Varying a minibinder against probable prefoldin subunit 6

An exposed β-strand poses a mixed chemical problem: its backbone offers hydrogen bonds, while the side chains around it range from oily to charged. This site on probable prefoldin subunit 6, from Protostomia, consists of such strands, the turn between them and the neighboring helices.

Target sequence: MKQSNSDRRRGSLPPPSEKYHKALTQRQQLDGQLNENTAVKQELDLLKSGGEVYKLIGPVLVKQDLEEAKQNVTKRMDYIRSELKRTDDLLSGLDKKQDAHRESISKLQQQYQQAQVKASMKT

Starting minibinder, 65 residues: GPLPEVIQSSPIGMDELHREAESRDPEVARRARQRLLERAREAARRAGLDGAKIIINLVPLSELQ

Co-folded model of the target and the binder:
Amino acid sequence: MKQSNSDRRRGSLPPPSEKYHKALTQRQQLDGQLNENTAVKQELDLLKSGGEVYKLIGPVLVKQDLEEAKQNVTKRMDYIRSELKRTDDLLSGLDKKQDAHRESISKLQQQYQQAQVKASMKT
Amino acid sequence: GPLPEVIQSSPIGMDELHREAESRDPEVARRARQRLLERAREAARRAGLDGAKIIINLVPLSELQ
Repeated sequence: MKQSNSDRRRGSLPPPSEKYHKALTQRQQLDGQLNENTAVKQELDLLKSGGEVYKLIGPVLVKQDLEEAKQNVTKRMDYIRSELKRTDDLLSGLDKKQDAHRESISKLQQQYQQAQVKASMKT
Repeated sequence: GPLPEVIQSSPIGMDELHREAESRDPEVARRARQRLLERAREAARRAGLDGAKIIINLVPLSELQ
């Protein structure tokens, strides 16, 4: 008997596939990371030449070269943007598969109803 | 010279805060990042670096590409 498992897999709408839910969660995570890195880039761009930058790595702050810090944040933002695109493409593909499946079911139901009407008609 | 290359922050609870900063829950991650920044700013203040910009890597350093 699995009392808690059904609640984890369902929302208030028809439940999406587990893959769809995972992709949505990943998208939210990547979007938050992009927003955070964008804010960091904007602050770095406001620093004047000679501004001091330290990076938190574990329990340690390590001094960073300002221009290298800007480049590294930009590379990270570009990586996150490419991952967001891959995730959006995955979500779009899953949506299209679900729409195609529903359309096929609707067509078969329509064909069955037409066959029923045709069979009930007599010369 | 005059500015340290490396500054120790408090190690207590840092592993947990870094794990929480990578949480898939956006609010947990946001609160953990704020706590990390507060600790880092305090360490920088004690080292005489109040004006320094502190950044947190939201993608692990080993995963830049």

Every structure and binding outcome described here comes from computation, and none from experiment. Each design makes one swap in the binder and is compared with the reference, the best design up to that point.

1. Arg33→Met, in the binder's second helix, makes computed binding go down. The arginine lies against target Glu36 and forms a salt bridge with it, while the methionine cannot be placed reliably. Losing the charge pair is a plausible cause, and the starting design remains the reference.

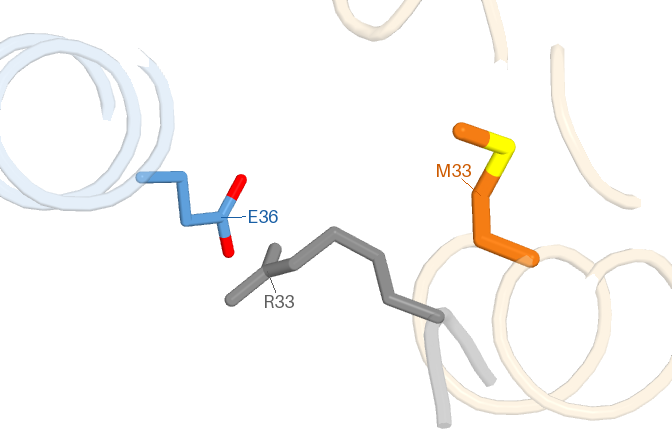
Arg33→Met, with the old side chain in gray, the new one in orange and target Glu36 in blue. Only one of the repeated predictions is pictured each time, with dashes for its possible hydrogen bonds; a bond that most other predictions lack is treated as absent in the text.

2. Leu3→Pro, in the N-terminal loop, comes out ahead in the prediction. Leucine rests on target Glu52, and proline keeps that contact while also reaching target Lys63. Its ring restricts the backbone, which may steady the loop against the target. Pro3 is carried forward.

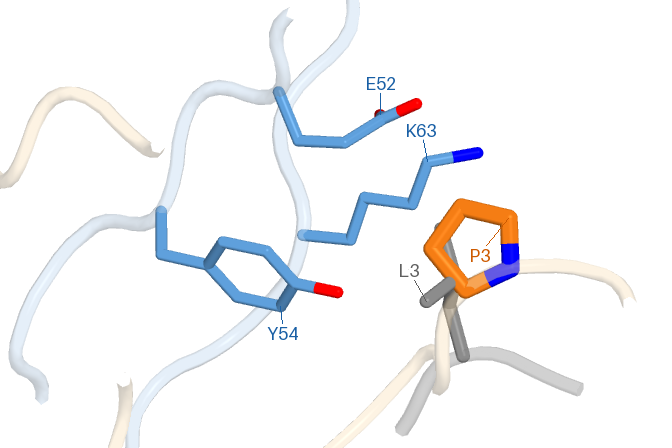
Leu3→Pro beside target Glu52, Tyr54 and Lys63.

3. With Ser9→Leu, in the loop after the first strand, the modelled interaction gets stronger. The backbone hydrogen bond to target Pro59 persists, and leucine adds packing against target Pro59 and Leu61. Binder Pro11 also settles onto that proline. A larger, nonpolar side chain probably covers this oily patch better than serine can. Leu9 joins the reference.

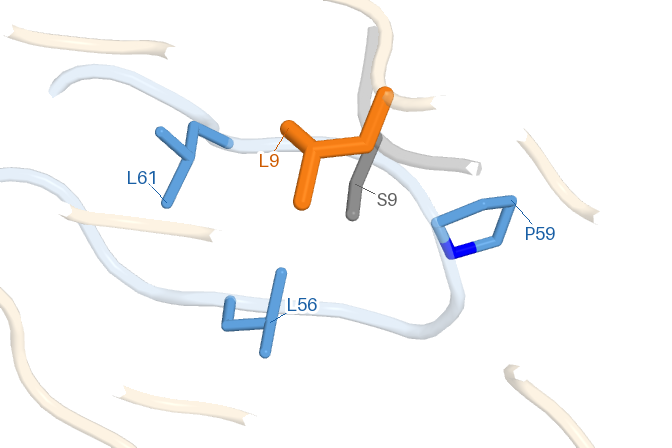
Ser9→Leu with target Leu56, Pro59 and Leu61.

4. Asn57→Ser, in the second strand, leaves computed binding about level. Asparagine hydrogen-bonds to target Lys55, whereas serine only grazes the target. Binder Val59 and Leu61 lose contacts too, while binder Arg33 gains packing on target Glu36. In this pose the asparagine's bond seems dispensable, but the swap is not kept.

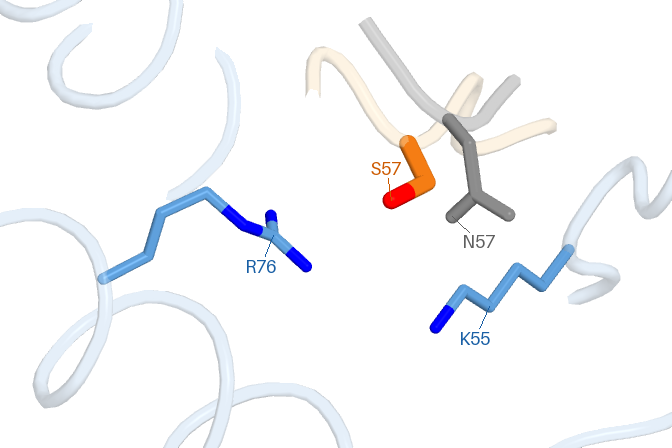
Asn57→Ser near target Lys55 and Arg76.

5. For Ile54→Gly, also in the second strand, the predicted effect is roughly neutral. Isoleucine hardly meets the target, while glycine makes backbone hydrogen bonds with target Glu52 and Tyr54. Binder Arg41 gains a salt bridge to target Glu43, but binder Pro3 and Ala52 lose packing. These changes may cancel out, and the reference keeps Ile54.

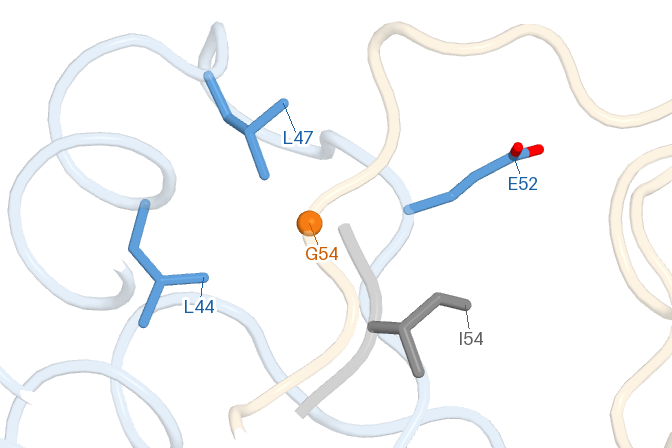
Ile54→Gly near target Leu44, Leu47 and Glu52, with the old binder laid onto the new pose.

6. Gly51→Val, in the loop before the second strand, sends computed binding sharply up. Local contacts do not explain it: glycine only brushes target Leu47, and valine has no lasting partner on the target. The pose shifts, however. Binder Glu5 gains a salt bridge to target Lys63, binder Ser23 a backbone hydrogen bond to target Gln29, and binder Pro26 packing on target Thr25, while binder Pro3, Val6 and Ala52 give up some packing. Compared with the starting design, the second strand now sits two residues along, so binder Asn57 replaces Ile55 in pairing with target Tyr54 and Leu56. Valine allows fewer backbone shapes than glycine and may favor this arrangement. This design becomes the reference.

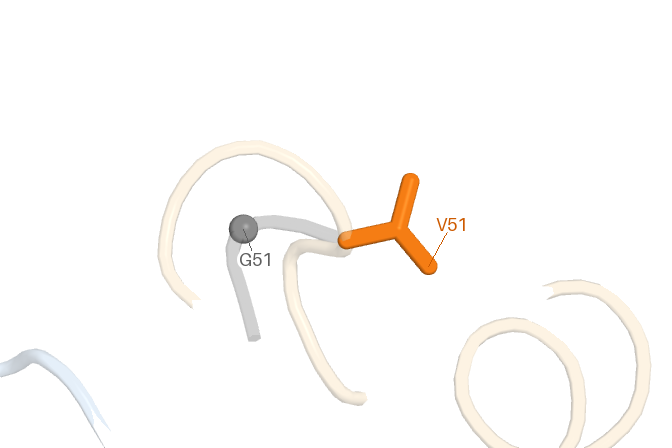
Gly51→Val, with the old binder laid onto the new pose and no target residue close enough to draw.

7. Glu63→Asn, in the C-terminal loop, is expected to hurt badly. Glutamate hydrogen-bonds to target Asn72 and forms a salt bridge with target Arg76. The shorter, neutral asparagine does neither and merely skims target Tyr79. New packing by binder Val59 and Leu64 apparently cannot replace those polar links, so Glu63 stays.

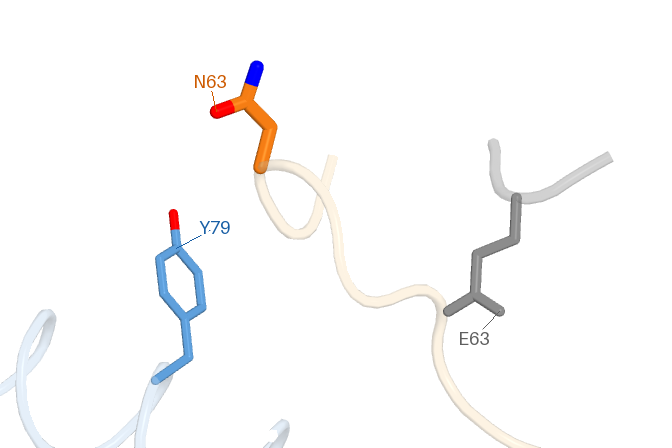
Glu63→Asn near target Tyr79, with the old binder overlaid on the new pose.

8. Ile54→Trp comes out far behind in the prediction. Neither side chain does more than graze the target strand around Glu52, but binder Ser23 and Pro26 lose contacts with the target helix around Gln29. Since glycine is tolerated here, though in the earlier pose, the likely problem is added bulk disturbing how the binder sits. The swap is dropped.

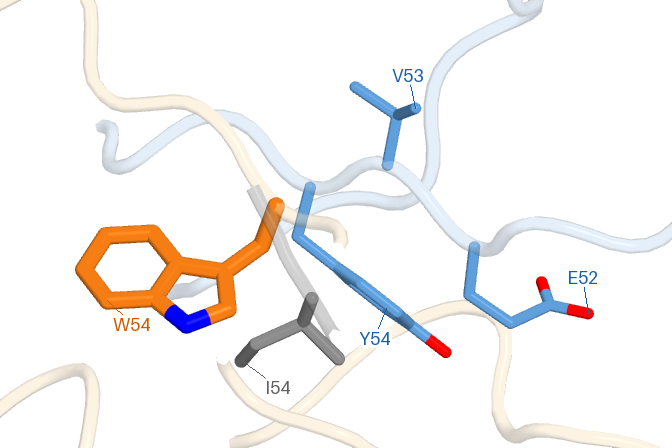
Ile54→Trp alongside target Glu52, Val53 and Tyr54.

9. The predicted effect of Ala44→Tyr, in the second helix, is strongly negative. Alanine scarcely reaches target Leu61, and tyrosine gains packing on target Tyr54. Meanwhile binder Pro26 leaves target Gln28 and Gln29, and binder Asn57 loses its hydrogen bond to target Asn72. The large ring may win its contact by displacing others. Ala44 is retained.

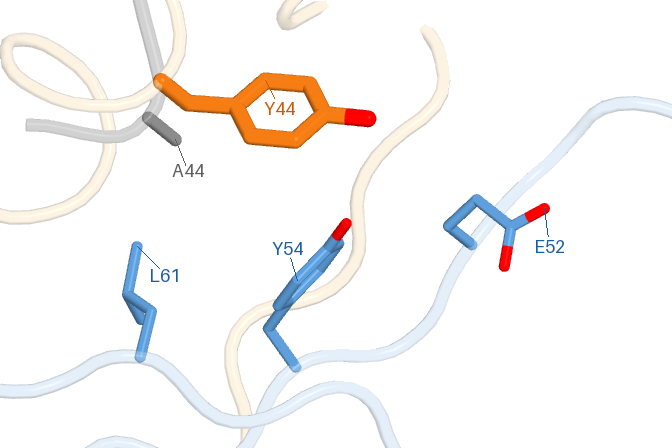
Ala44→Tyr with target Glu52, Tyr54 and Leu61.

10. With Asn57→Ile, the modelled interaction gets weaker. In the current pose, asparagine hydrogen-bonds to target Gln64, Asn72 and Arg76. Isoleucine preserves the backbone pairing and leans on target Val53, but its side chain cannot form hydrogen bonds. Asparagine lacks this network in the earlier pose, which may explain why serine is tolerated there. The reference is unchanged.

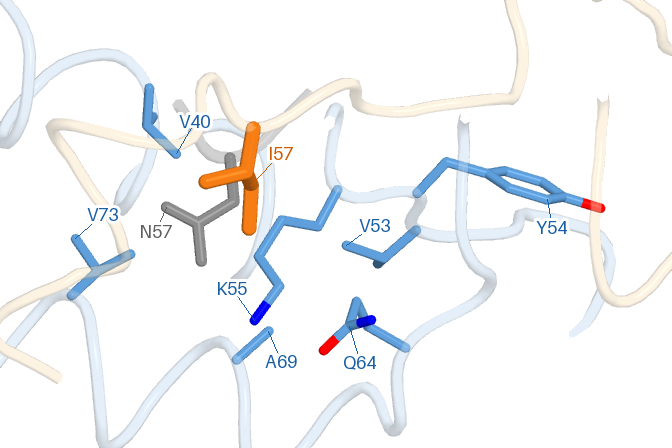
Asn57→Ile among target residues including Val53, Tyr54, Lys55 and Gln64.

11. Pro4→Leu, in the N-terminal loop, drives computed binding far down. Both residues make a backbone hydrogen bond to target Tyr54, but the salt bridge from binder Glu5 to target Lys63 disappears. Proline's stiffness may hold its neighbor in position, and Pro4 stays.

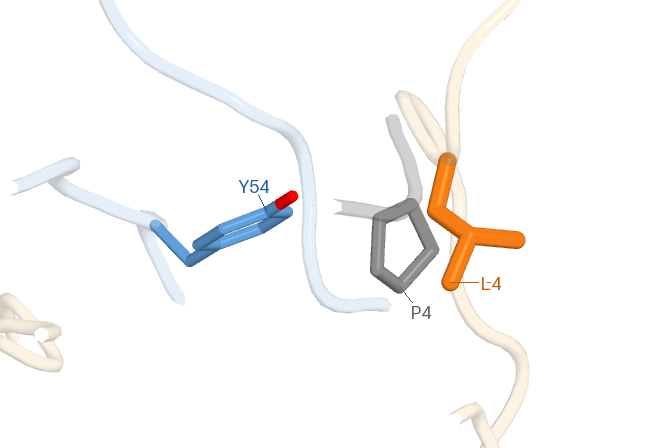
Pro4→Leu next to target Tyr54.

12. Leu36→Trp, in the second helix, is expected to hurt greatly. Tryptophan keeps leucine's contact with target Leu56 and adds packing and a hydrogen bond at the backbone of target Gly58. Binder His18 loses those same interactions with Gly58, which suggests that the bulky ring crowds out an existing partner of the turn. Leu36 is kept.

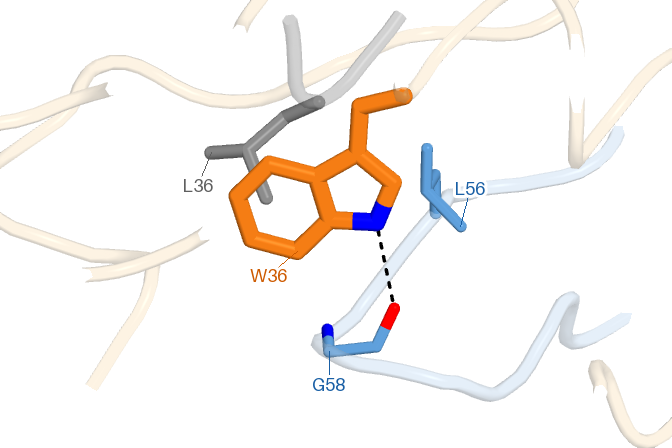
Leu36→Trp with target Leu56 and Gly58.

13. Ile7→Arg, in the first strand, falls far behind in the prediction. Isoleucine nestles against target Tyr54 and Leu61 and pairs with the latter's backbone. Arginine has no dependable modelled position, so its contacts are unknown, but a charged group probably suits this nonpolar patch poorly. The reference keeps Ile7.

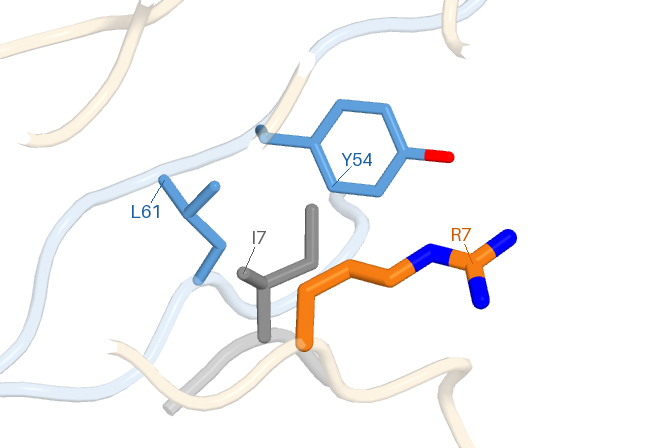
Ile7→Arg beside target Tyr54 and Leu61.

14. Pro3→His makes the modelled interaction much weaker. Histidine still touches target Glu52 and even adds a hydrogen bond to it, so the contacts do not account for the drop. Proline outranks both leucine and histidine here, which points to backbone restraint as its contribution. Pro3 remains.

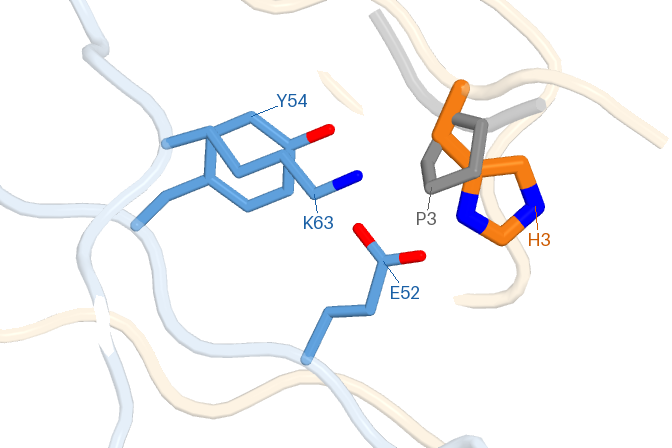
Pro3→His near target Glu52, Tyr54 and Lys63.

15. For Lys53→Ser, just before the second strand, computed binding goes down steeply. Lysine pairs backbone to backbone with target Glu52, which serine only brushes. The pose shifts, and the losses include binder Glu5's salt bridge and binder Ile55's packing on target Glu43. Serine has the same backbone groups, so lysine presumably acts through the loop's shape. The swap is set aside.

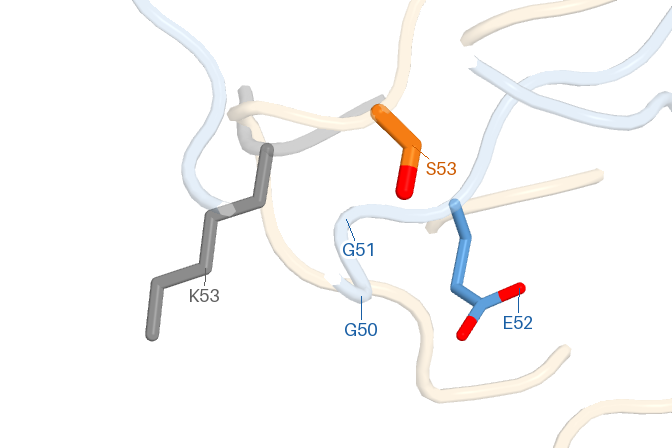
Lys53→Ser with target Gly50, Gly51 and Glu52.

16. Arg24→Gln, in the loop between the helices, has a large negative predicted effect. Arginine lightly touches target Thr25 and Gln29, and glutamine lightly touches only the latter. Such faint contacts leave the result unexplained. Arg24 stays.

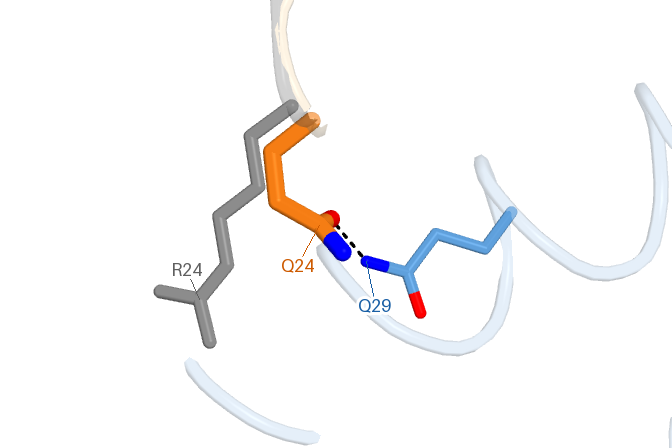
Arg24→Gln near target Gln29, with the old binder laid onto the new pose.

The best overall is design 6, which carries Leu3→Pro/Ser9→Leu/Gly51→Val and comes out far ahead of the start, with a confidently predicted interface.

Its sequence: GPPPEVIQLSPIGMDELHREAESRDPEVARRARQRLLERAREAARRAGLDVAKIIINLVPLSELQ

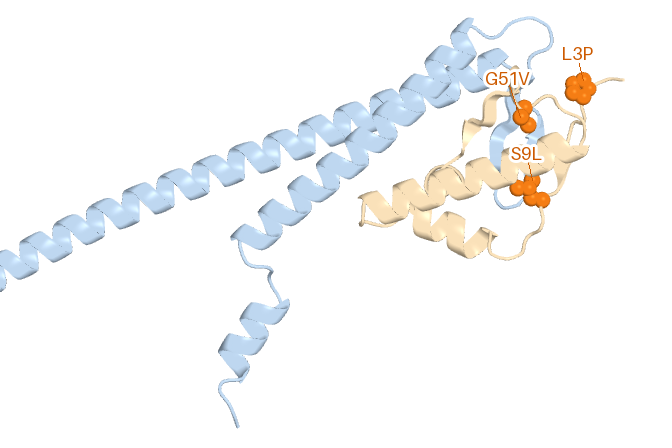
The whole final complex, with the target pale blue, the binder pale orange and the side chains that differ from the start as orange spheres.

The predictions favor a binder that pairs with the target's strand backbones and covers the nonpolar surface beside them. Binder residues 5, 7 and 9 pair with target Lys63, Leu61 and Pro59, while binder residues 53, 55 and 57 run along target Glu52, Tyr54 and Leu56. Medium-sized aliphatic side chains, as in binder Ile7, Leu9 and Leu36, suit the patch formed by target Tyr54, Leu56, Pro59 and Leu61.

Around that core, they favor matched polar groups: binder Arg33 against target Glu36, binder Glu5 against target Lys63, and binder Asn57 and Glu63 against target Asn72 and Arg76. In the binder's loops they prefer proline at 3 and 4, valine at 51, lysine at 53 and, for unclear reasons, arginine at 24. They disfavor a positive charge at binder position 7, loss of the charges at 33 and 63, and large aromatic rings at 36, 44 or 54, even where such a ring adds a contact of its own.